# Side-chain replacements in a nanobody against Stage II sporulation protein E

The target was Stage II sporulation protein E from Chloroflexota, possibly a single domain of it: MAALRHGIAHRPKRGEQVSGDAYVIAEADGAVTIGLVDGLGSGEAAAEASRRAVRCITLNSTADLRELVTRCHEELRGTRGAVMALLRINPKAETVSFVGVGNIGIYAWSAEPIRPVSRGGIVGHYRLPALREFTYHYTPGDLFVLYSDGVADGLIADKDLPALGRIDPQAMADIIAQRYGVEHDDVTVITVC

The starting binder was a 125-residue nanobody: QVQLVESGGGSVQAGGSLRLSCAASGNTIEDHTIGWFRQGPGKEREGVASISTLTGRTYYTDSVKGRFTISQDNAKNTIYLQMNSLKPEDTAMYFCAGALSVVLLQILEGDFDYWGRGTQVTVSS

All structures and binding outcomes described here came from computation, not measurement. Residues are numbered sequentially along each chain, not by an antibody scheme.

The site combined target strands carrying H6 and Y23 to A26 with a helix carrying R55, T58 and L59. The binder's CDR3 loop lay along the strands, with V102 and L104 forming backbone hydrogen bonds to target I25, while its CDR1 and CDR2 met the helix. Each design was made from, and compared with, the best one up to that point, called the parent sequence.

## Design 1: D31E and L105M

Binder D31 formed a salt bridge with target R55, and binder L105 rested against target H6, I25 and V32. Together, D31E and L105M strengthened predicted binding.

M105 kept leucine's partners and also reached target L4 and R5, whereas E31 had no steady contact. Binder V102 gained a backbone hydrogen bond to target Y23, and binder H32 met target R51, although binder L54 left target L59. Methionine's longer, flexible chain may have helped, but neither replacement was tested alone. Both were carried forward.

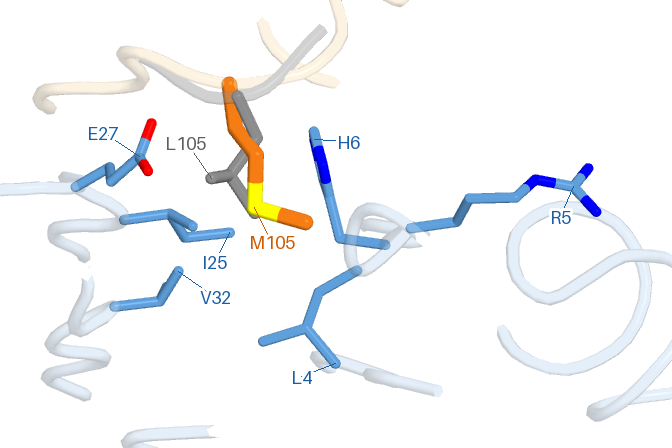
L105M near target L4, H6, I25 and V32, with the old side chain gray, the new one orange and target residues blue. Dashes in these pictures mark polar contacts in a single prediction; some don't hold up in repeat predictions, and the text doesn't count them.

## Design 2: L100R, S101R and V103S

Binder L100 lay against target R51. Binder S101 and V103 both touched target Y23, and S101 also hydrogen-bonded to its backbone. Following these three replacements, the binder was expected to bind much less tightly.

The model could not place it reliably. Two arginines near target R51 might have brought repulsion and crowding, and serine offered less nonpolar surface than valine, but these effects could not be separated.

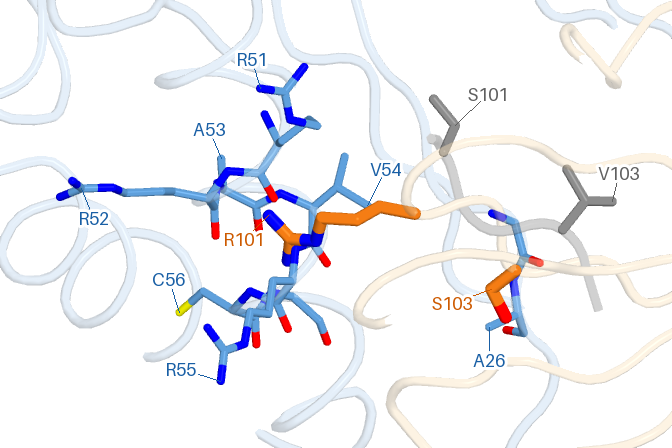
V103S and S101R laid onto the parent's pose, with target I25, A26 and R51 to I57.

## Design 3: S101F

This design changed only binder S101, the hydrogen-bond partner of target Y23. In terms of predicted binding, S101F made the binder inferior to the parent sequence.

No dependable pose emerged. Phenylalanine lacks serine's hydroxyl and is far bulkier, so the position probably suited a small polar residue.

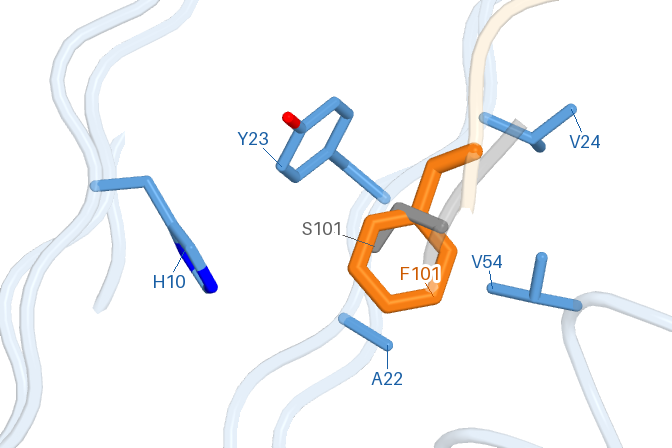
S101F with target H10, A22, Y23, V24 and V54.

## Design 4: R57N

Binder R57, in CDR2, hydrogen-bonded to the backbone of target E27. R57N pushed computed binding downward.

The variant's placement was uncertain. Asparagine can also donate hydrogen bonds, but it may have been too short to reach, and it removed a positive charge near an acidic residue.

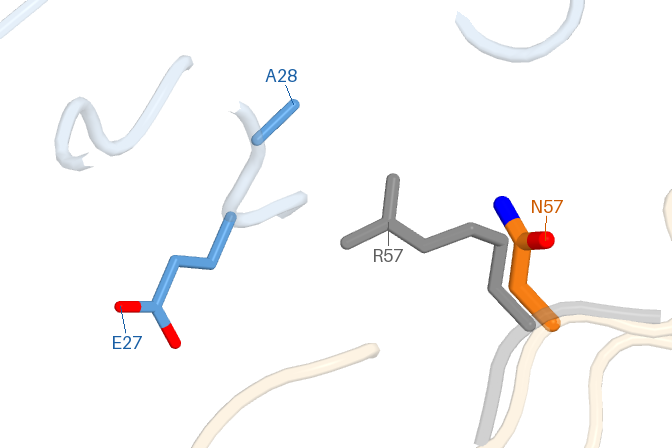
R57N beside target E27 and A28.

## Design 5: V103L

Binder V103 sat against target Y23, between two binder residues paired with the target backbone. Set against the parent sequence, the V103L variant was predicted to bind far more weakly.

It had no trustworthy pose. Leucine is also nonpolar, but it is longer and lacks valine's strand-favoring branch next to the backbone, so shape may have mattered.

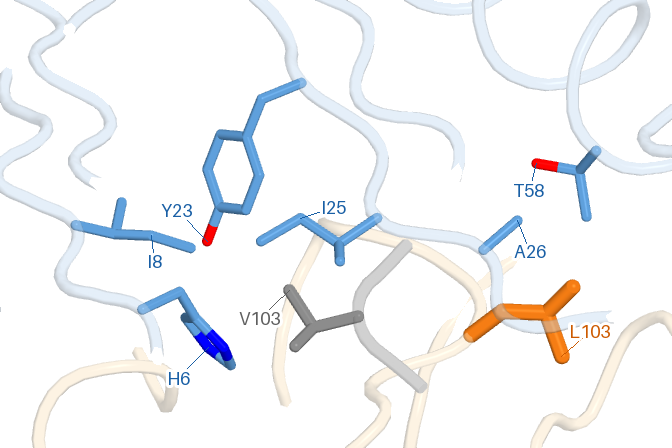
V103L among target H6, I8, Y23, I25, A26 and T58.

## Design 6: V103G

Here the same binder valine, with its contact to target Y23, gave way to glycine. With V103G, the modelled hold on the target loosened greatly.

The binding position was again unresolved. Glycine removes the side chain and frees the backbone. Since larger, smaller and polar substitutes had all fared badly, the last in a combination, valine probably supplied both a close fit and an extended backbone.

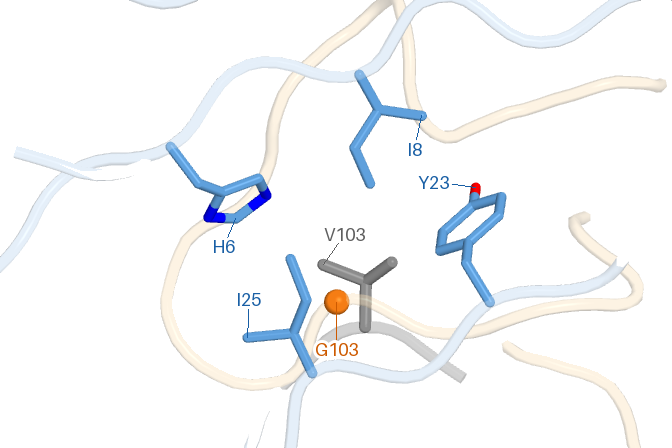
V103G with target H6, I8, Y23 and I25.

## Design 7: S52N, V102F and L108N

Binder S52 grazed target T58, and binder L108 leaned on target H6. Binder V102 touched target V24, V54 and T58 while its backbone paired with target Y23 and I25. The three replacements greatly strengthened predicted binding.

N52 still only brushed T58, F102 kept valine's partners, and N108 hydrogen-bonded to the backbone of target H6. The salt bridge from binder position 31 to target R55 returned, as did the contact of binder L54 with target L59. Binder M105 lost target L4 and R5, and binder H32 lost target R51. A better-filled nonpolar patch and the new hydrogen bond were both plausible contributors. All three replacements entered the parent sequence.

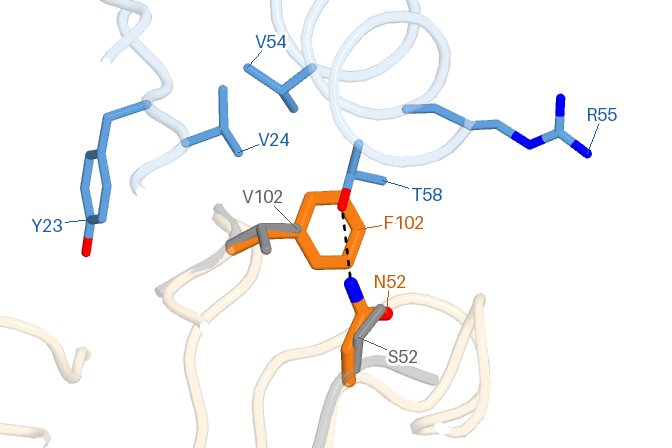
V102F and S52N near target Y23, V24, V54, R55 and T58.

## Design 8: A99D

Binder A99 made only glancing contact with target Y23. Following A99D, the binder was expected to bind much less tightly.

No convincing complex was obtained. So slight a contact explained little, but the base of CDR3 may have lacked room for anything larger than alanine.

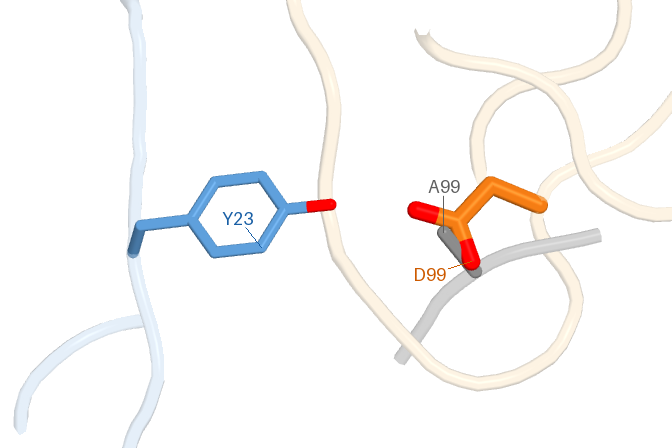
A99D next to target Y23.

## Design 9: L100E

Binder L100 rested on target R51, a positively charged residue. For predicted binding, L100E made the binder superior to the parent sequence.

E100 kept that contact and added a salt bridge to R51. Glutamate probably suited the spot because its methylene groups could lie along the arginine while its carboxylate paired with the charge. This replacement was retained.

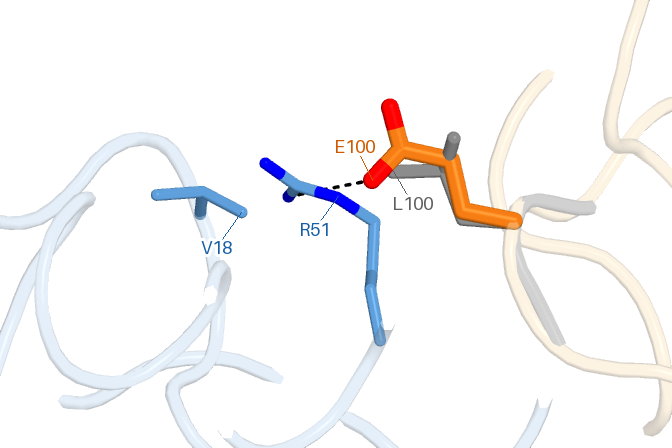
L100E with target V18 and R51.

## Design 10: N108R

In the current parent sequence, binder N108 hydrogen-bonded to both the backbone and the side chain of target H6. N108R pushed computed binding sharply downward.

R108 kept both bonds, packed against H6 and added a hydrogen bond to target Q170, while binder M105 gained target V32. However, binder S101 and F102 lost their hydrogen bonds to the backbone of target Y23, and binder E100 no longer packed against target R51. The long arginine may have shifted the loop, gaining peripheral contacts at the expense of central ones.

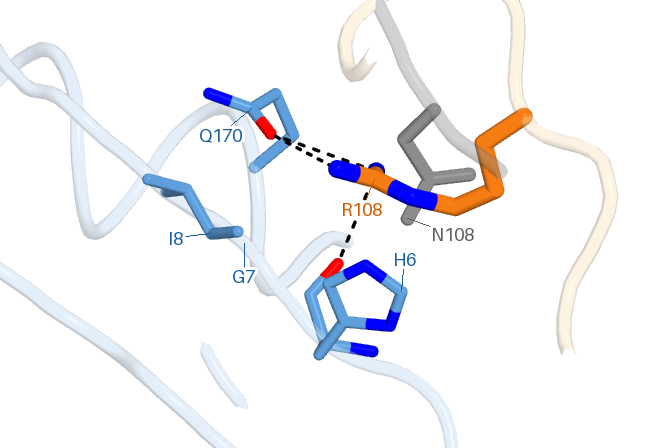
N108R with target H6, G7, I8 and Q170.

## Design 11: F102V

Binder F102 covered target V24, V54 and T58, and this replacement restored the starting valine. Compared with the parent sequence, the F102V variant was predicted to bind far more weakly.

V102 had the same partners and backbone bonds, and the only loss was between binder L104 and target T58. The contacts alone hardly explained so large a drop, though the aromatic ring presumably filled the space between strand and helix more completely. This single reversal suggested that F102 had contributed to the gain in design 7.

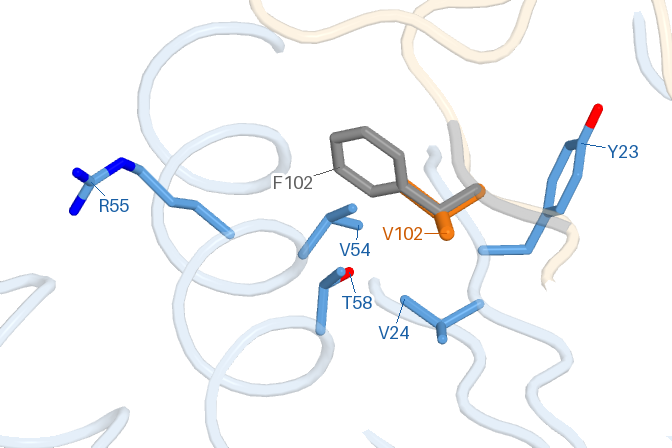
F102V against target Y23, V24, V54, R55 and T58.

## Design 12: L54V and D111M

Binder L54 lay across target R55, T58 and L59. Binder D111 touched and hydrogen-bonded to target H6, and its backbone bonded to target Y23. With L54V and D111M, the modelled hold on the target loosened greatly.

The variant found no reliable position. Valine may have fallen short of the helix, and methionine could not reproduce aspartate's polar interaction with H6. Either could have been responsible.

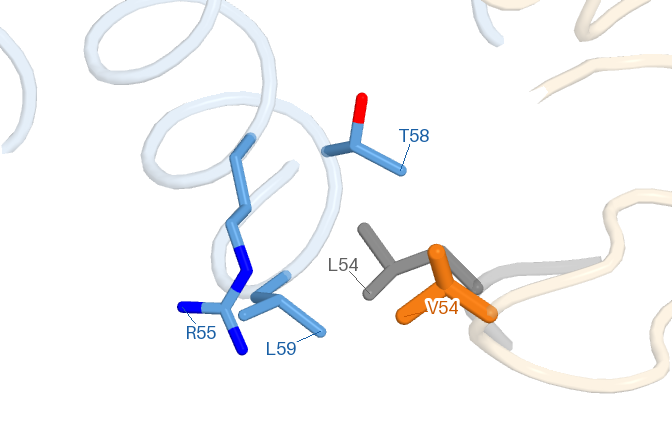
L54V laid onto the parent's pose, near target R55, T58 and L59.

## Design 13: L54F and A99F

Binder L54, on the target helix, and binder A99, just touching target Y23, both became phenylalanine. The pair greatly weakened predicted binding.

The pose was too uncertain to interpret. Crowding at position 99 would fit the A99D result, but a ring at position 54 might also have sat poorly on the helix.

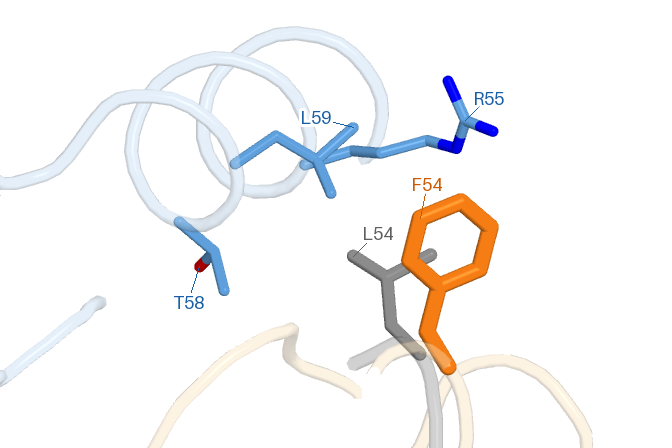
L54F laid onto the parent's pose, beside target R55, T58 and L59.

## Design 14: L54S, Q106Y and D111Y

Binder L54 contacted the target helix, Q106 skimmed target H6, and D111 hydrogen-bonded to that histidine. Following these replacements, the binder was expected to bind much less tightly.

No credible arrangement appeared. Serine gave up nonpolar surface, and two tyrosines may have crowded H6, but their individual effects remained unknown.

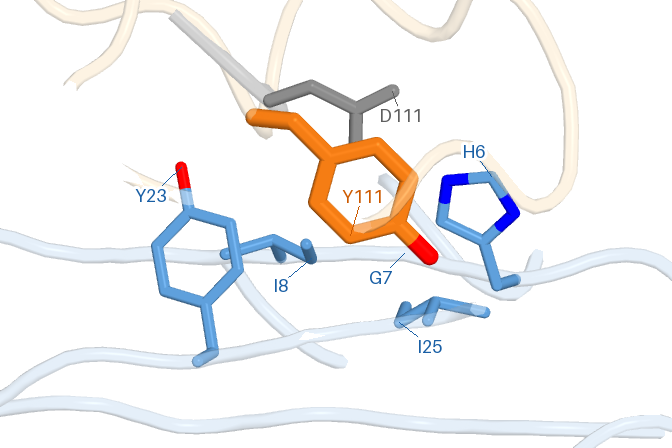
D111Y laid onto the parent's pose, with target H6, G7, I8, Y23 and I25.

## Design 15: L54F, F102L and D111Y

Binder L54 and F102 both touched target T58, while binder D111 bridged target H6 and Y23. In predicted binding, these replacements left the binder far inferior to the parent sequence.

The model settled on no clear pose. Losing the ring at position 102 was a plausible cause, given F102V, although the other two replacements had also appeared in poorly faring combinations.

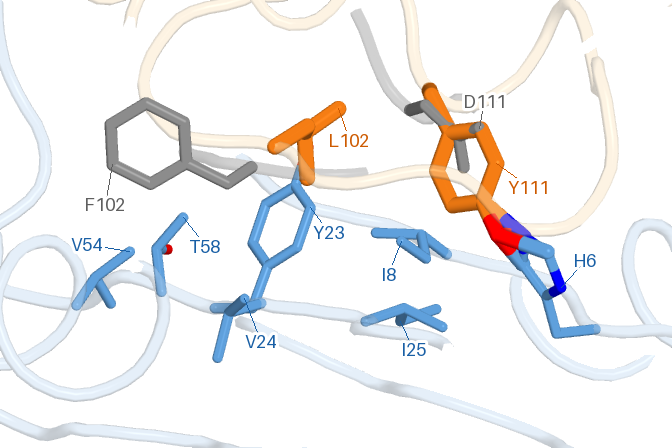
F102L and D111Y with target H6, I8, Y23, V24, I25, V54 and T58.

## Design 16: L54Y, F102I and D111S

The same binder residues were changed: L54 on the helix, F102 between helix and strand, and D111 at target H6. This combination pushed computed binding steeply downward.

Its placement was likewise unreliable. Isoleucine may have underfilled the space left by phenylalanine, tyrosine added bulk at the helix, and serine lacked aspartate's charge and reach. None could be singled out.

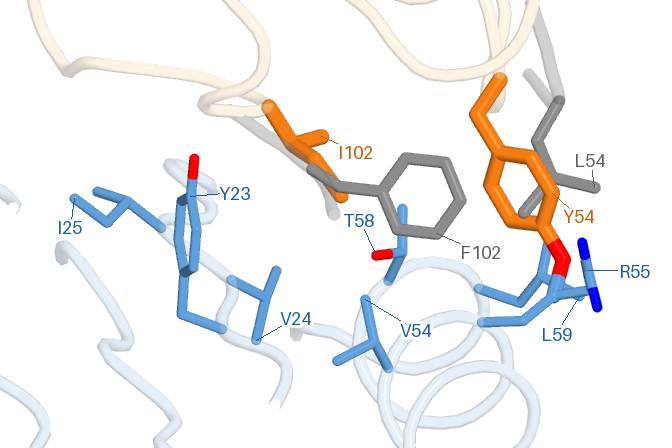
F102I and L54Y near target Y23, V24, I25, V54, R55, T58 and L59.

## What the predictions favored for this target

The best overall was design 9, which carried D31E, S52N, L100E, V102F, L105M and L108N: QVQLVESGGGSVQAGGSLRLSCAASGNTIEEHTIGWFRQGPGKEREGVASINTLTGRTYYTDSVKGRFTISQDNAKNTIYLQMNSLKPEDTAMYFCAGAESFVLMQINEGDFDYWGRGTQVTVSS

Its interface was modelled with confidence, and it was predicted to bind far better than the starting nanobody.

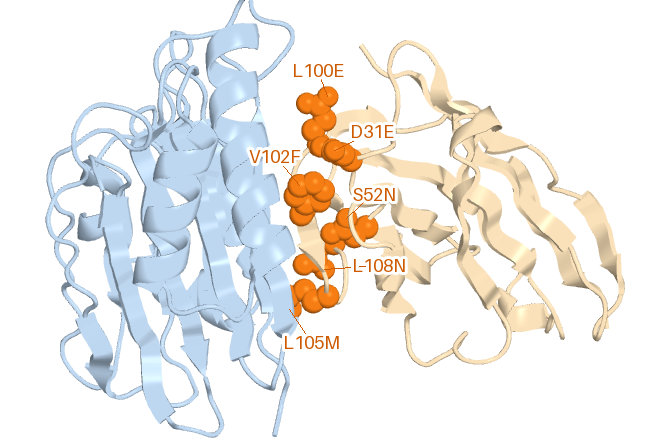
The whole final complex, with the target pale blue, the binder pale orange and side chains that differ from the start as orange spheres.

The predictions favored a CDR3 that paired with the target like an extra strand, with the backbones of binder F102 and L104 bonded along target Y23, I25 and E27. Within that loop they favored an aromatic ring at 102 over target V24, V54 and T58, a compact valine at 103 and a small hydrogen-bonding serine at 101.

Around this core, the preferred binder side chains were glutamate at 100 for target R51, arginine at 57 for the backbone of target E27, and asparagine over arginine at 108 for target H6. The best design also set binder E31 against target R55, L54 on the helix, M105 on target H6 and I25, D111 at target H6, and D113 at target H10. None of these was changed alone, so their individual importance was less certain.

The predictions disfavored enlarging binder positions 99 and 101, replacing V103, shrinking F102, shortening R57, and combinations that altered L54 or D111. They also argued against adding contacts at the rim when the central hydrogen bonds to target Y23 were lost in exchange.